# Shaping a nanobody against an EthD domain-containing protein

Our target is an EthD domain-containing protein, with this sequence: MIKLTVLYDRPSDVEAFEAYYMANHVPLARKVPGLNDIEVTLFQPGPDGSLPKYHLMAELTFDDPAAMQAALGSEEGKALGADVANFPGTTSSTRLVGVVA

Here is the starting nanobody, numbered sequentially along its chain: EVQLVESGGGLVQPGGSLTLSCAASGFTFSSYVTAWYRQAPGKKRELVAGIVKSGSTFYMDSVKGRFTISRDNAKNSVYLQMNSLRAEDTAVYYCATYLRYLYVAEFVWGQGTLVTVSS

In silico complex, binder last:
Amino acid sequence: MIKLTVLYDRPSDVEAFEAYYMANHVPLARKVPGLNDIEVTLFQPGPDGSLPKYHLMAELTFDDPAAMQAALGSEEGKALGADVANFPGTTSSTRLVGVVA
Amino acid sequence: EVQLVESGGGLVQPGGSLTLSCAASGFTFSSYVTAWYRQAPGKKRELVAGIVKSGSTFYMDSVKGRFTISRDNAKNSVYLQMNSLRAEDTAVYYCATYLRYLYVAEFVWGQGTLVTVSS
């Protein structure tokens, strides 16, 4: 099983970004053929109120590398990638591809 | 008890205008992000416009310049002004609020209001 992990730094407009991501981006991801699941984690402040390095993590799962390439290359996958341009405020992310052990 | 009620849908000719309203009970809109969604028959639900706590707004490309989202805190209401309506704007329109605080992230949805754009 292949996992694409996307880690978002704290965006310039946290509330707008989070609401847009959950309301629009996640539903677009769920429409992508061959994308098995998307799981979103919203990181919380530490016990001392400190802000974590990352604000939001998305984890997308696929059967294998070929399935991931086909899904992301589909019309729905391209629409998902293009939606990044619609994110409110300034956003930055780190993308990691891994094999689930 | 948290509820959202949409109103203002109806039949309108192409090029016409409508104003949709969303009223909240059980919470105040100024504390949360609120957005309008629409779903046409046989199509997936899509975001239309949103307004955040600060009053900043965001729109989908297909409605930019034609639709305006606004909030009236005194009436605890959110509005969608729809101008230059087209047949492809025909849909059920939903108001949704993102209830977000520490350890909580959930949407509250209204029941929807139908907008039909037809000659």
């Amino acid at each position: 099983m292949i996992k694409l992990t996307v880690l978002y730094d704290r965006p310039s407009d946290v509330e707008a970004f989070e609401a847009y991501y959950m309301a629009n981006h996640v539903p677009l991801a769920r429409k992508v053929p061959g994308l098995n699941d998307i799981e979103v984690t919203l990181f919380q402040p530490g016990p001392d109120g400190s802000l974590p390095k990352y604000h939001l993590m998305a984890e997308l799962t696929f059967d294998d590398p070929a399935a991931m390439q086909a899904a992301l290359g589909s019309e729905e996958g391209k629409a998902l990638g293009a939606d990044v341009a619609n994110f409110p405020g300034t956003t930055s992310s780190t993308r990691l591809v891994g094999v689930v052990a | 008890e948290v509820q959202l009620v949409e109103s203002g849908g109806g039949l309108v000719q192409p090029g016409g205008s409508l104003t949709l309203s969303c009223a909240a009970s059980g919470f105040t809109f100024s504390s949360y992000v609120t957005a309008w969604y629409r779903q046409a028959p046989g199509k997936k639900r899509e975001l239309v416009a949103g307004i955040v706590k600060s009053g900043s707004t965001f729109y989908m490309d297909s409605v930019k310049g034609r639709f305006t989202i606004s909030r009236d805190n005194a009436k605890n209401s959110v509005y969608l002004q729809m101008n230059s309506l087209r047949a492809e704007d025909t849909a059920v329109y939903y108001c949704a609020t993102y209830l977000r605080y520490l350890y909580v992230a959930e949407f509250v949805w209204g029941q929807g209001t139908l907008v039909t754009v037809s000659s």

All structures here are computed, and every effect on binding is a prediction that no experiment has checked.

## CDR2 and CDR3

We begin with three binder mutations: K53->N in CDR2, and Y98->Q and Y103->H in CDR3. The model cannot place the starting nanobody reliably, so we cannot say what the old residues touch. This mutant is predicted to impair binding. Its placement is also uncertain, leaving no contacts to explain the result, and the start remains the running best.

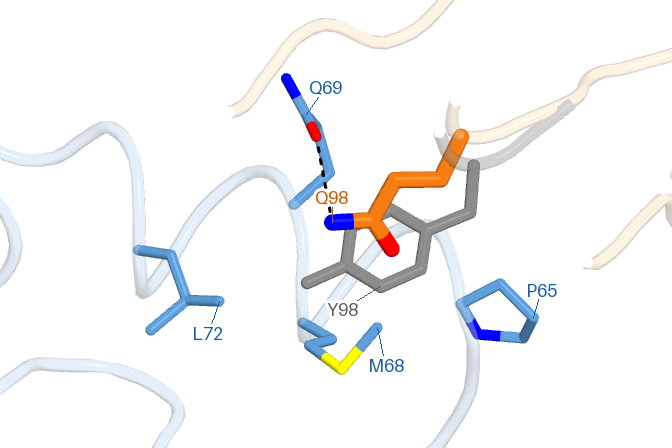
Y98->Q near target P65, M68, Q69 and L72, with the old binder laid onto the new pose, the old side chain gray, the new one orange and the target's residues blue. Here and below, any dashes link polar atoms that lie close in one sampled model; the text counts only contacts that most of the models share.

Next come L102->D, Y103->N and F107->L, all in CDR3, again with no known contacts to start from. By the model, this mutant is less likely to bind than the start. Neither has a trustworthy pose, so the cause stays open and we keep the starting sequence.

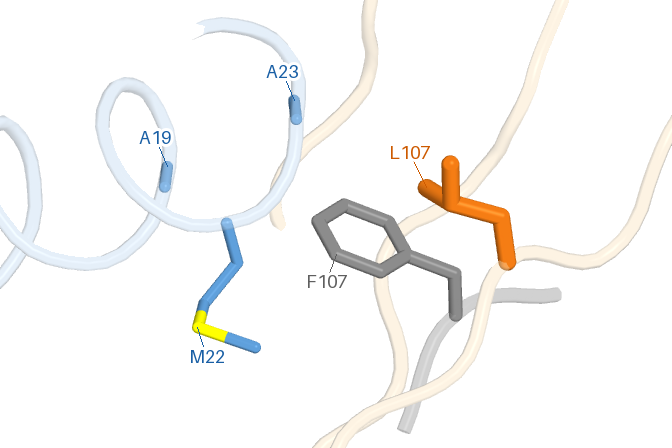
F107->L beside target A19, M22 and A23.

Now take K53->S and F58->Y in CDR2, with L102->R in CDR3, replacing residues whose partners are likewise unknown. Together they are predicted to improve binding greatly, and all three enter the running best. We now have a pose to read. Binder S53 hydrogen-bonds to target E15, binder Y58 rests against target A16 and P88, and binder R102 grazes target Q44. A small hydroxyl plausibly suits that glutamate on the target's helix, though we cannot divide the credit among the three mutations.

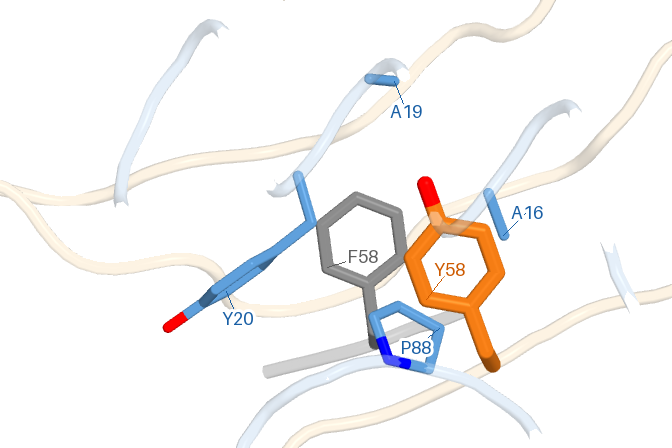
F58->Y with target A16, A19, Y20 and P88.

From there we try S53->K, Y58->F and F107->W. The first two restore the starting residues at the contacts with target E15, A16 and P88, while the third enlarges a ring lying on target A19, M22 and A23. The model makes this mutant far less likely to bind, and it is set aside. The pose is no longer dependable. Losing the serine's hydrogen bond or crowding the helix with tryptophan could each contribute.

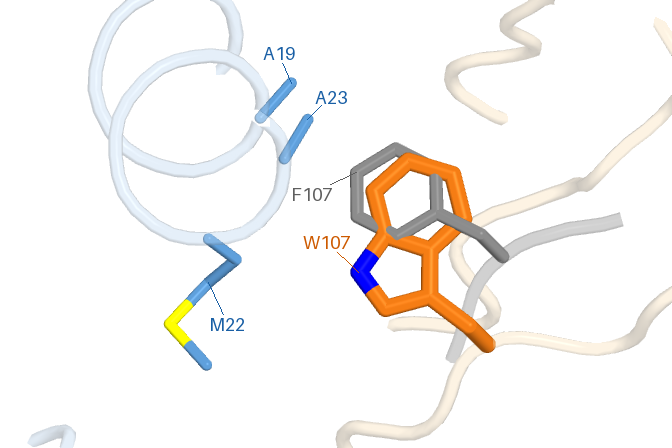
F107->W alongside target A19, M22 and A23.

Consider S53->I, R102->K and F107->Q. The old residues supply, in turn, the hydrogen bond to target E15, the light touch on Q44 and the cover over A19, M22 and A23. These mutations are predicted to impair binding severely, so the running best stands. No convincing complex emerges. Isoleucine has no hydroxyl for the glutamate, and polar glutamine is probably a poor match for methionine and alanine side chains.

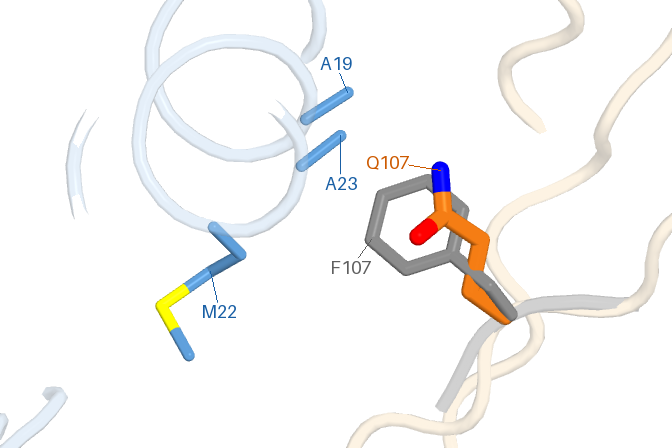
F107->Q, overlaid on the earlier pose, with target A19, M22 and A23.

## The face over the target's helix

Our next mutant combines V33->A and T34->S in CDR1 with V52->Y in CDR2. Binder V33 sits against target E15 and A19, binder V52 against target E15 and A16, and binder T34 has no lasting partner. The prediction is a large improvement in binding, and we carry all three forward.

The nanobody shifts on the target. Its new Y52 spreads across target A16, A19, Y20 and P88, while its A33 just brushes target A19. Binder Y58 leaves target A16 and P88 for Y20. In the binder's framework, L47 moves from target Y20 to N24, and Y37 gains a hydrogen bond to the backbone of target A23. One reading is that a larger residue at 52 and a smaller one at 33 let the whole face settle more snugly, but no mutation is tested alone.

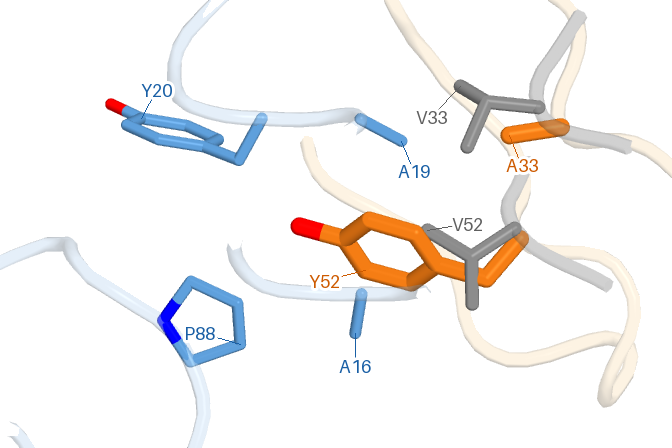
V52->Y and V33->A with target A16, A19, Y20 and P88, the old binder laid onto the new pose.

On this running best we make Y103->F and F107->I in CDR3. The tyrosine leans on target Q44, and the phenylalanine now covers target M22 and A23. Binding becomes far less likely, by the model, and neither mutation is kept. With no secure pose we can only infer a cause: branched isoleucine may fit the helix less well than a flat ring, or the tyrosine's hydroxyl may matter.

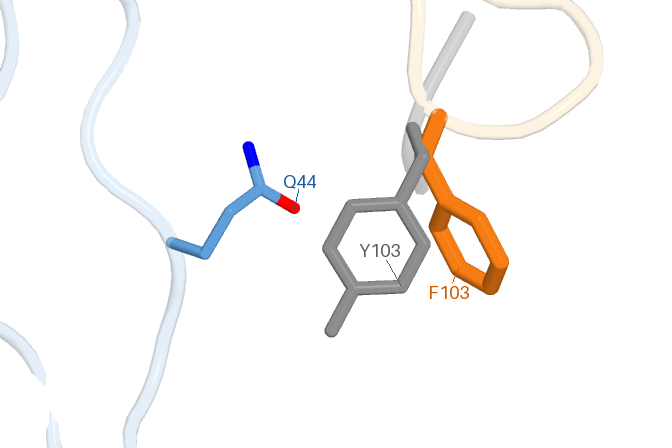
Y103->F next to target Q44, overlaid on the earlier pose.

What about A33->K, Y52->D and Y98->T? Binder A33 is at the edge of target A19, and binder Y52 spans target A16, A19, Y20 and P88. In CDR3, Y98 hydrogen-bonds to target E18 and lies along E18, A19 and M22. The trio is predicted to impair binding heavily, and we discard it. The model loses track of the pose, perhaps because two broad rings disappear while two charges arrive at a largely nonpolar patch.

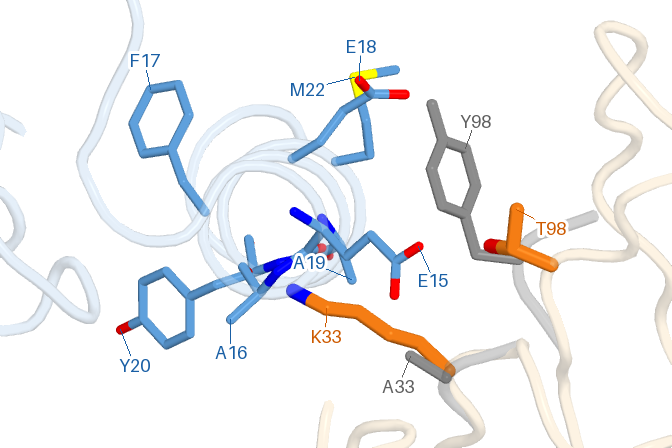
Y98->T and A33->K, overlaid on the earlier pose, with target E15 through Y20 and M22.

## CDR3 and its neighboring loops

We turn to Y52->H, R100->G and R102->K. Besides the tyrosine's broad patch and binder R102's faint contact with target Q44, this involves binder R100, which forms a salt bridge with target E18 and presses against E18 and L42. The mutant is much less likely to bind, by the model, so we leave it behind. Its position is unresolved. Glycine removes the charge pair and may loosen CDR3, while histidine offers less nonpolar surface than tyrosine.

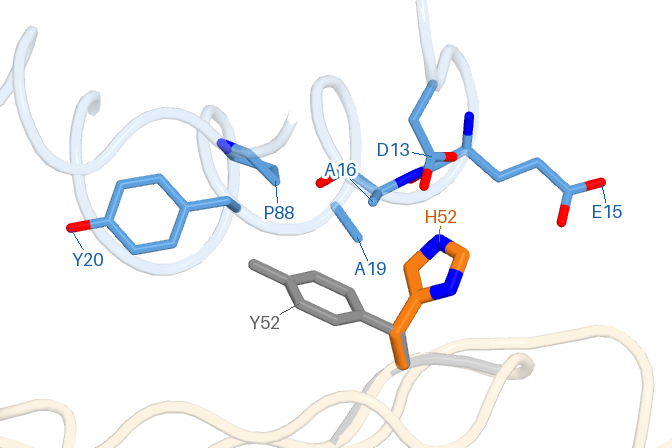
Y52->H, overlaid on the earlier pose, among target D13, E15, A16, A19, Y20 and P88.

In CDR1 we try S31->K and A33->Y, where the old residues only skim target E15 and A19, respectively. A large impairment of binding is predicted, and the running best is unchanged. No clear pose remains. Lysine near a glutamate might sound attractive, but a light contact need not mean spare room, and tyrosine at 33 may hold the nanobody off the helix.

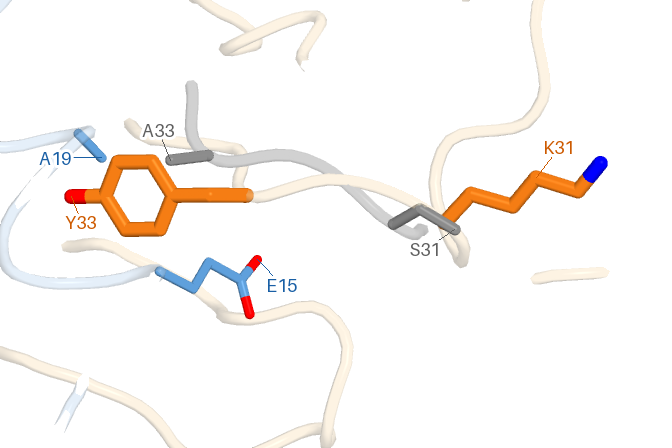
A33->Y and S31->K facing target E15 and A19.

Back in CDR3, we have R102->L, Y103->F and E106->R. Binder R102 and Y103 both meet target Q44, the arginine only marginally, and binder E106 has no consistent contact. Predicted binding stays about the same, so these mutations are not adopted. Binder L102 now rests on target P45, while binder F103 lies against target Q44 and makes a backbone hydrogen bond with it. The hydroxyl at 103 seems dispensable here, which points toward F107->I as the likelier problem in the earlier pair containing Y103->F.

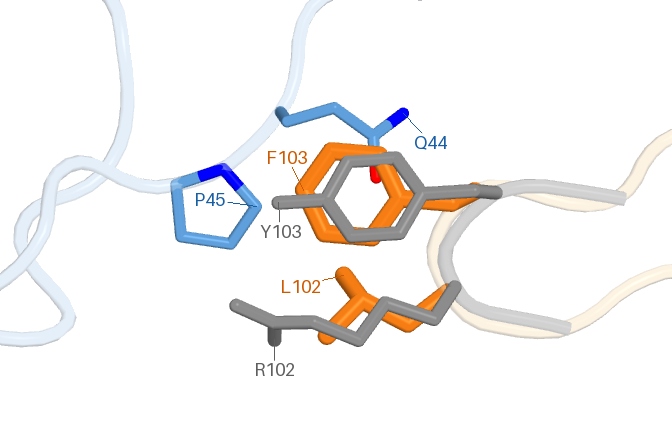
Y103->F and R102->L beside target Q44 and P45.

Staying in this loop, take R100->N, R102->H and F107->V. The first arginine engages target E18 and L42, the second just reaches Q44, and the ring sits on M22 and A23. The model expects binding to be sharply impaired, and we keep none of them. It offers no reliable arrangement of the two proteins. Asparagine cannot replace the salt bridge, and valine probably covers too little of the helix.

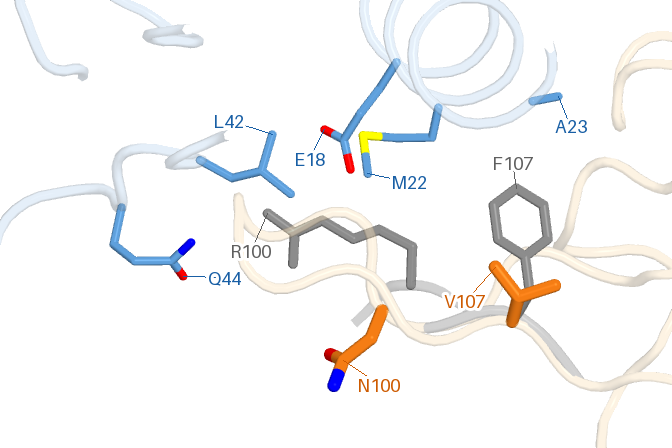
R100->N and F107->V, overlaid on the earlier pose, with target E18, M22, A23, L42 and Q44.

Another mutant carries Y52->M, Y58->W and R102->Y. Both CDR2 tyrosines touch target Y20, with the one at 52 also covering A16, A19 and P88, and the arginine brushes target Q44. By the model, it is far less likely to bind than the running best, which stays. The docking becomes uncertain. Flexible methionine may not reproduce the tyrosine's flat surface, and tryptophan may be too bulky beside it.

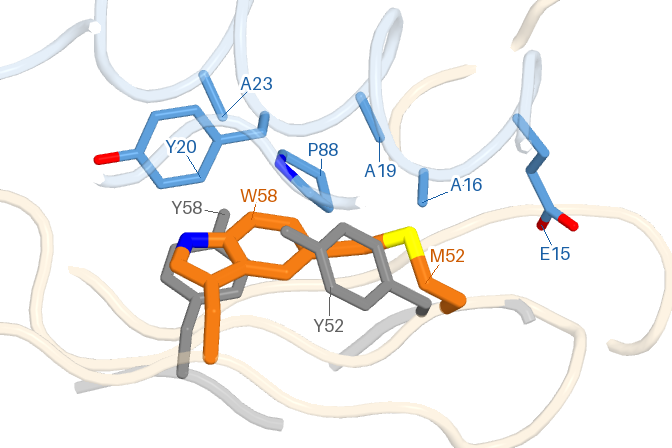
Y52->M and Y58->W with target E15, A16, A19, Y20, A23 and P88.

## Around the edges of the interface

Now we pair R102->T with A105->L, at two CDR3 positions that lightly touch target Q44 and L42, respectively. This pair is predicted to impair binding strongly and is dropped. There is no firm pose to inspect. Since position 102 has accepted leucine in other company, crowding at 105 is a reasonable suspect, though threonine could share the blame.

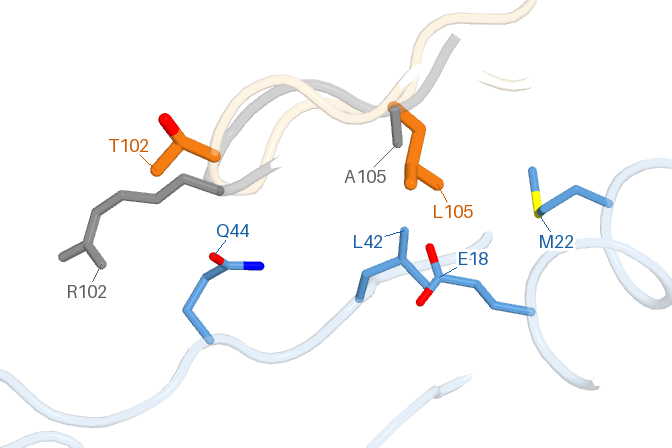
A105->L and R102->T, overlaid on the earlier pose, near target E18, M22, L42 and Q44.

Then come F29->V in CDR1 and E106->R in CDR3. Neither old residue keeps up a contact with the target. The mutant is more likely to bind, by the model, and becomes the running best with both mutations. The new residues have no regular partners either, so contacts do not explain the gain. An effect on loop shape or overall charge is possible. E106->R also appeared in the mutant with unchanged predicted binding, but its different companions there prevent us from crediting either mutation.

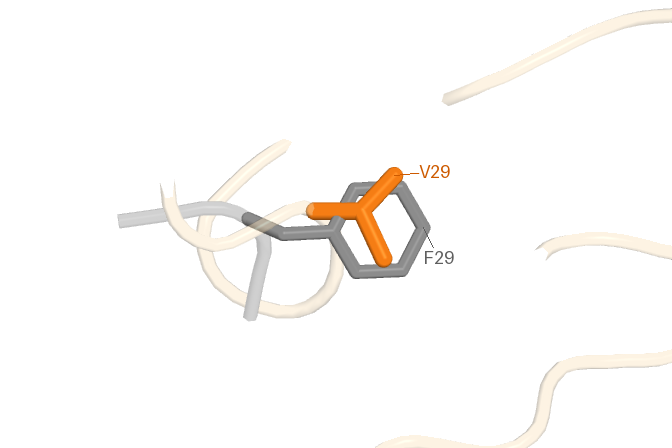
F29->V, with no target residue close enough to be drawn.

On that background we test A33->V and R102->Y, replacing residues that graze target A19 and Q44, respectively. The predicted result is greatly impaired binding, and we retain the running best. The model cannot settle on a placement. Valine at 33 was compatible with the earlier pose, so it may be too large only with binder Y52 present and the nanobody shifted. However, R102->Y has now appeared in two poorly faring mutants and could equally be responsible.

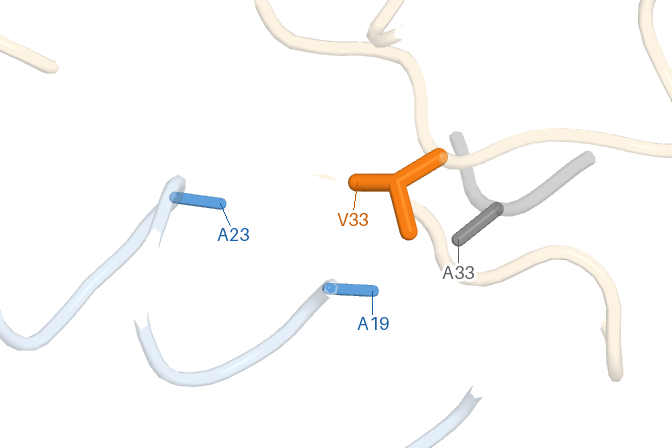
A33->V opposite target A19 and A23.

Suppose we make S53->M and A105->W. The serine hydrogen-bonds to target E15, and the alanine makes glancing contact with target L42. That leaves the nanobody much less likely to bind, by the model, and neither mutation goes forward. No pose is well supported. Methionine gives up the hydroxyl, and tryptophan may overfill the space at 105, as we suspected for leucine.

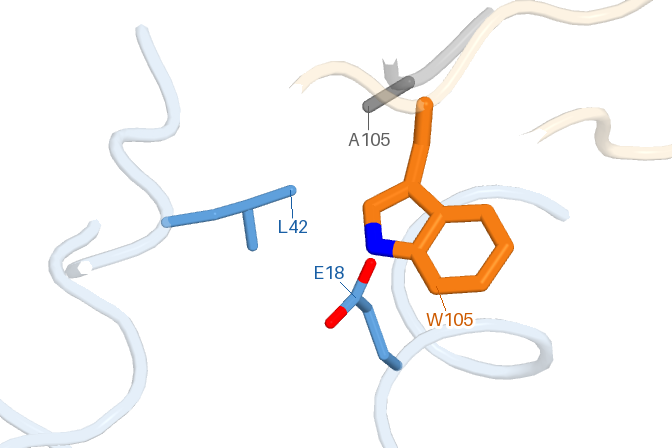
A105->W, overlaid on the earlier pose, beside target E18 and L42.

We also try Y98->M, A105->W and F107->T in CDR3. The tyrosine engages target E18, A19 and M22, the alanine skims L42, and the phenylalanine lies over M22 and A23. These mutations are predicted to impair binding by a wide margin, and the running best holds. The complex is too uncertain to read, but two lost rings, a lost hydrogen bond and added bulk at 105 are all plausible causes.

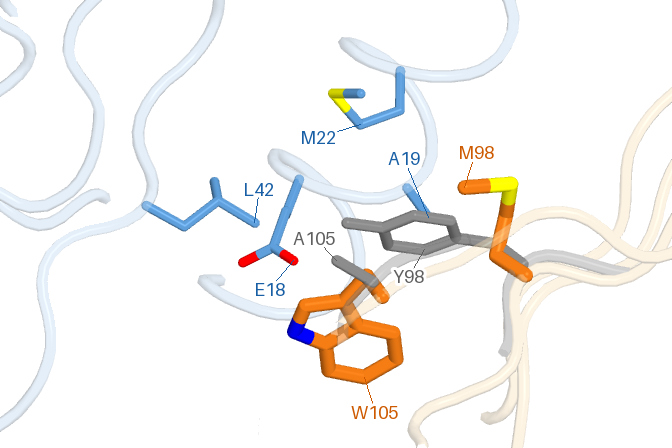
Y98->M and A105->W, overlaid on the earlier pose, with target E18, A19, M22 and L42.

## The whole interface

The best design overall carries F29->V, V33->A, T34->S, V52->Y, K53->S, F58->Y, L102->R and E106->R. The model places it confidently and finds it far more likely to bind than the start.

Its sequence is: EVQLVESGGGLVQPGGSLTLSCAASGFTVSSYASAWYRQAPGKKRELVAGIYSSGSTYYMDSVKGRFTISRDNAKNSVYLQMNSLRAEDTAVYYCATYLRYRYVARFVWGQGTLVTVSS

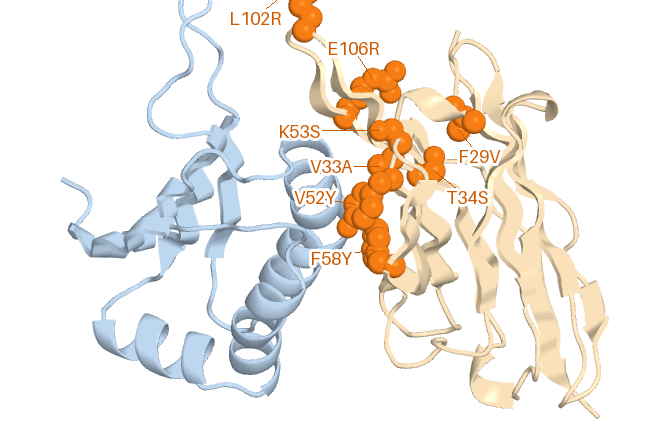
The whole final complex, with the target pale blue, the binder pale orange and the side chains that differ from the start as orange spheres.

So what does this target want? The predictions favor aromatic side chains spread over its helical surface: binder Y52 on target A16, A19, Y20 and nearby P88, binder Y58 on target Y20, binder Y98 on target E18, A19 and M22, and binder F107 on target M22 and A23. They also favor partners for the target's glutamates, with the small hydroxyl of binder S53 meeting E15, and the hydroxyl of binder Y98 and positive charge of binder R100 meeting E18.

Around that core, either tyrosine or phenylalanine at binder position 103 can lie against target Q44. The binder's framework contributes too, with Y37 hydrogen-bonding to the backbone of target A23, L47 and M60 against target N24, and K44 against target K31, although none of these is varied.

The predictions argue against enlarging the binder's alanines at 33 and 105, replacing its core rings, or removing the partners of target E15 and E18. Because every mutant changes several residues, these preferences are inferred from combinations. Together they favor flat rings over the helix, polar partners at its glutamates, and small side chains where room appears limited.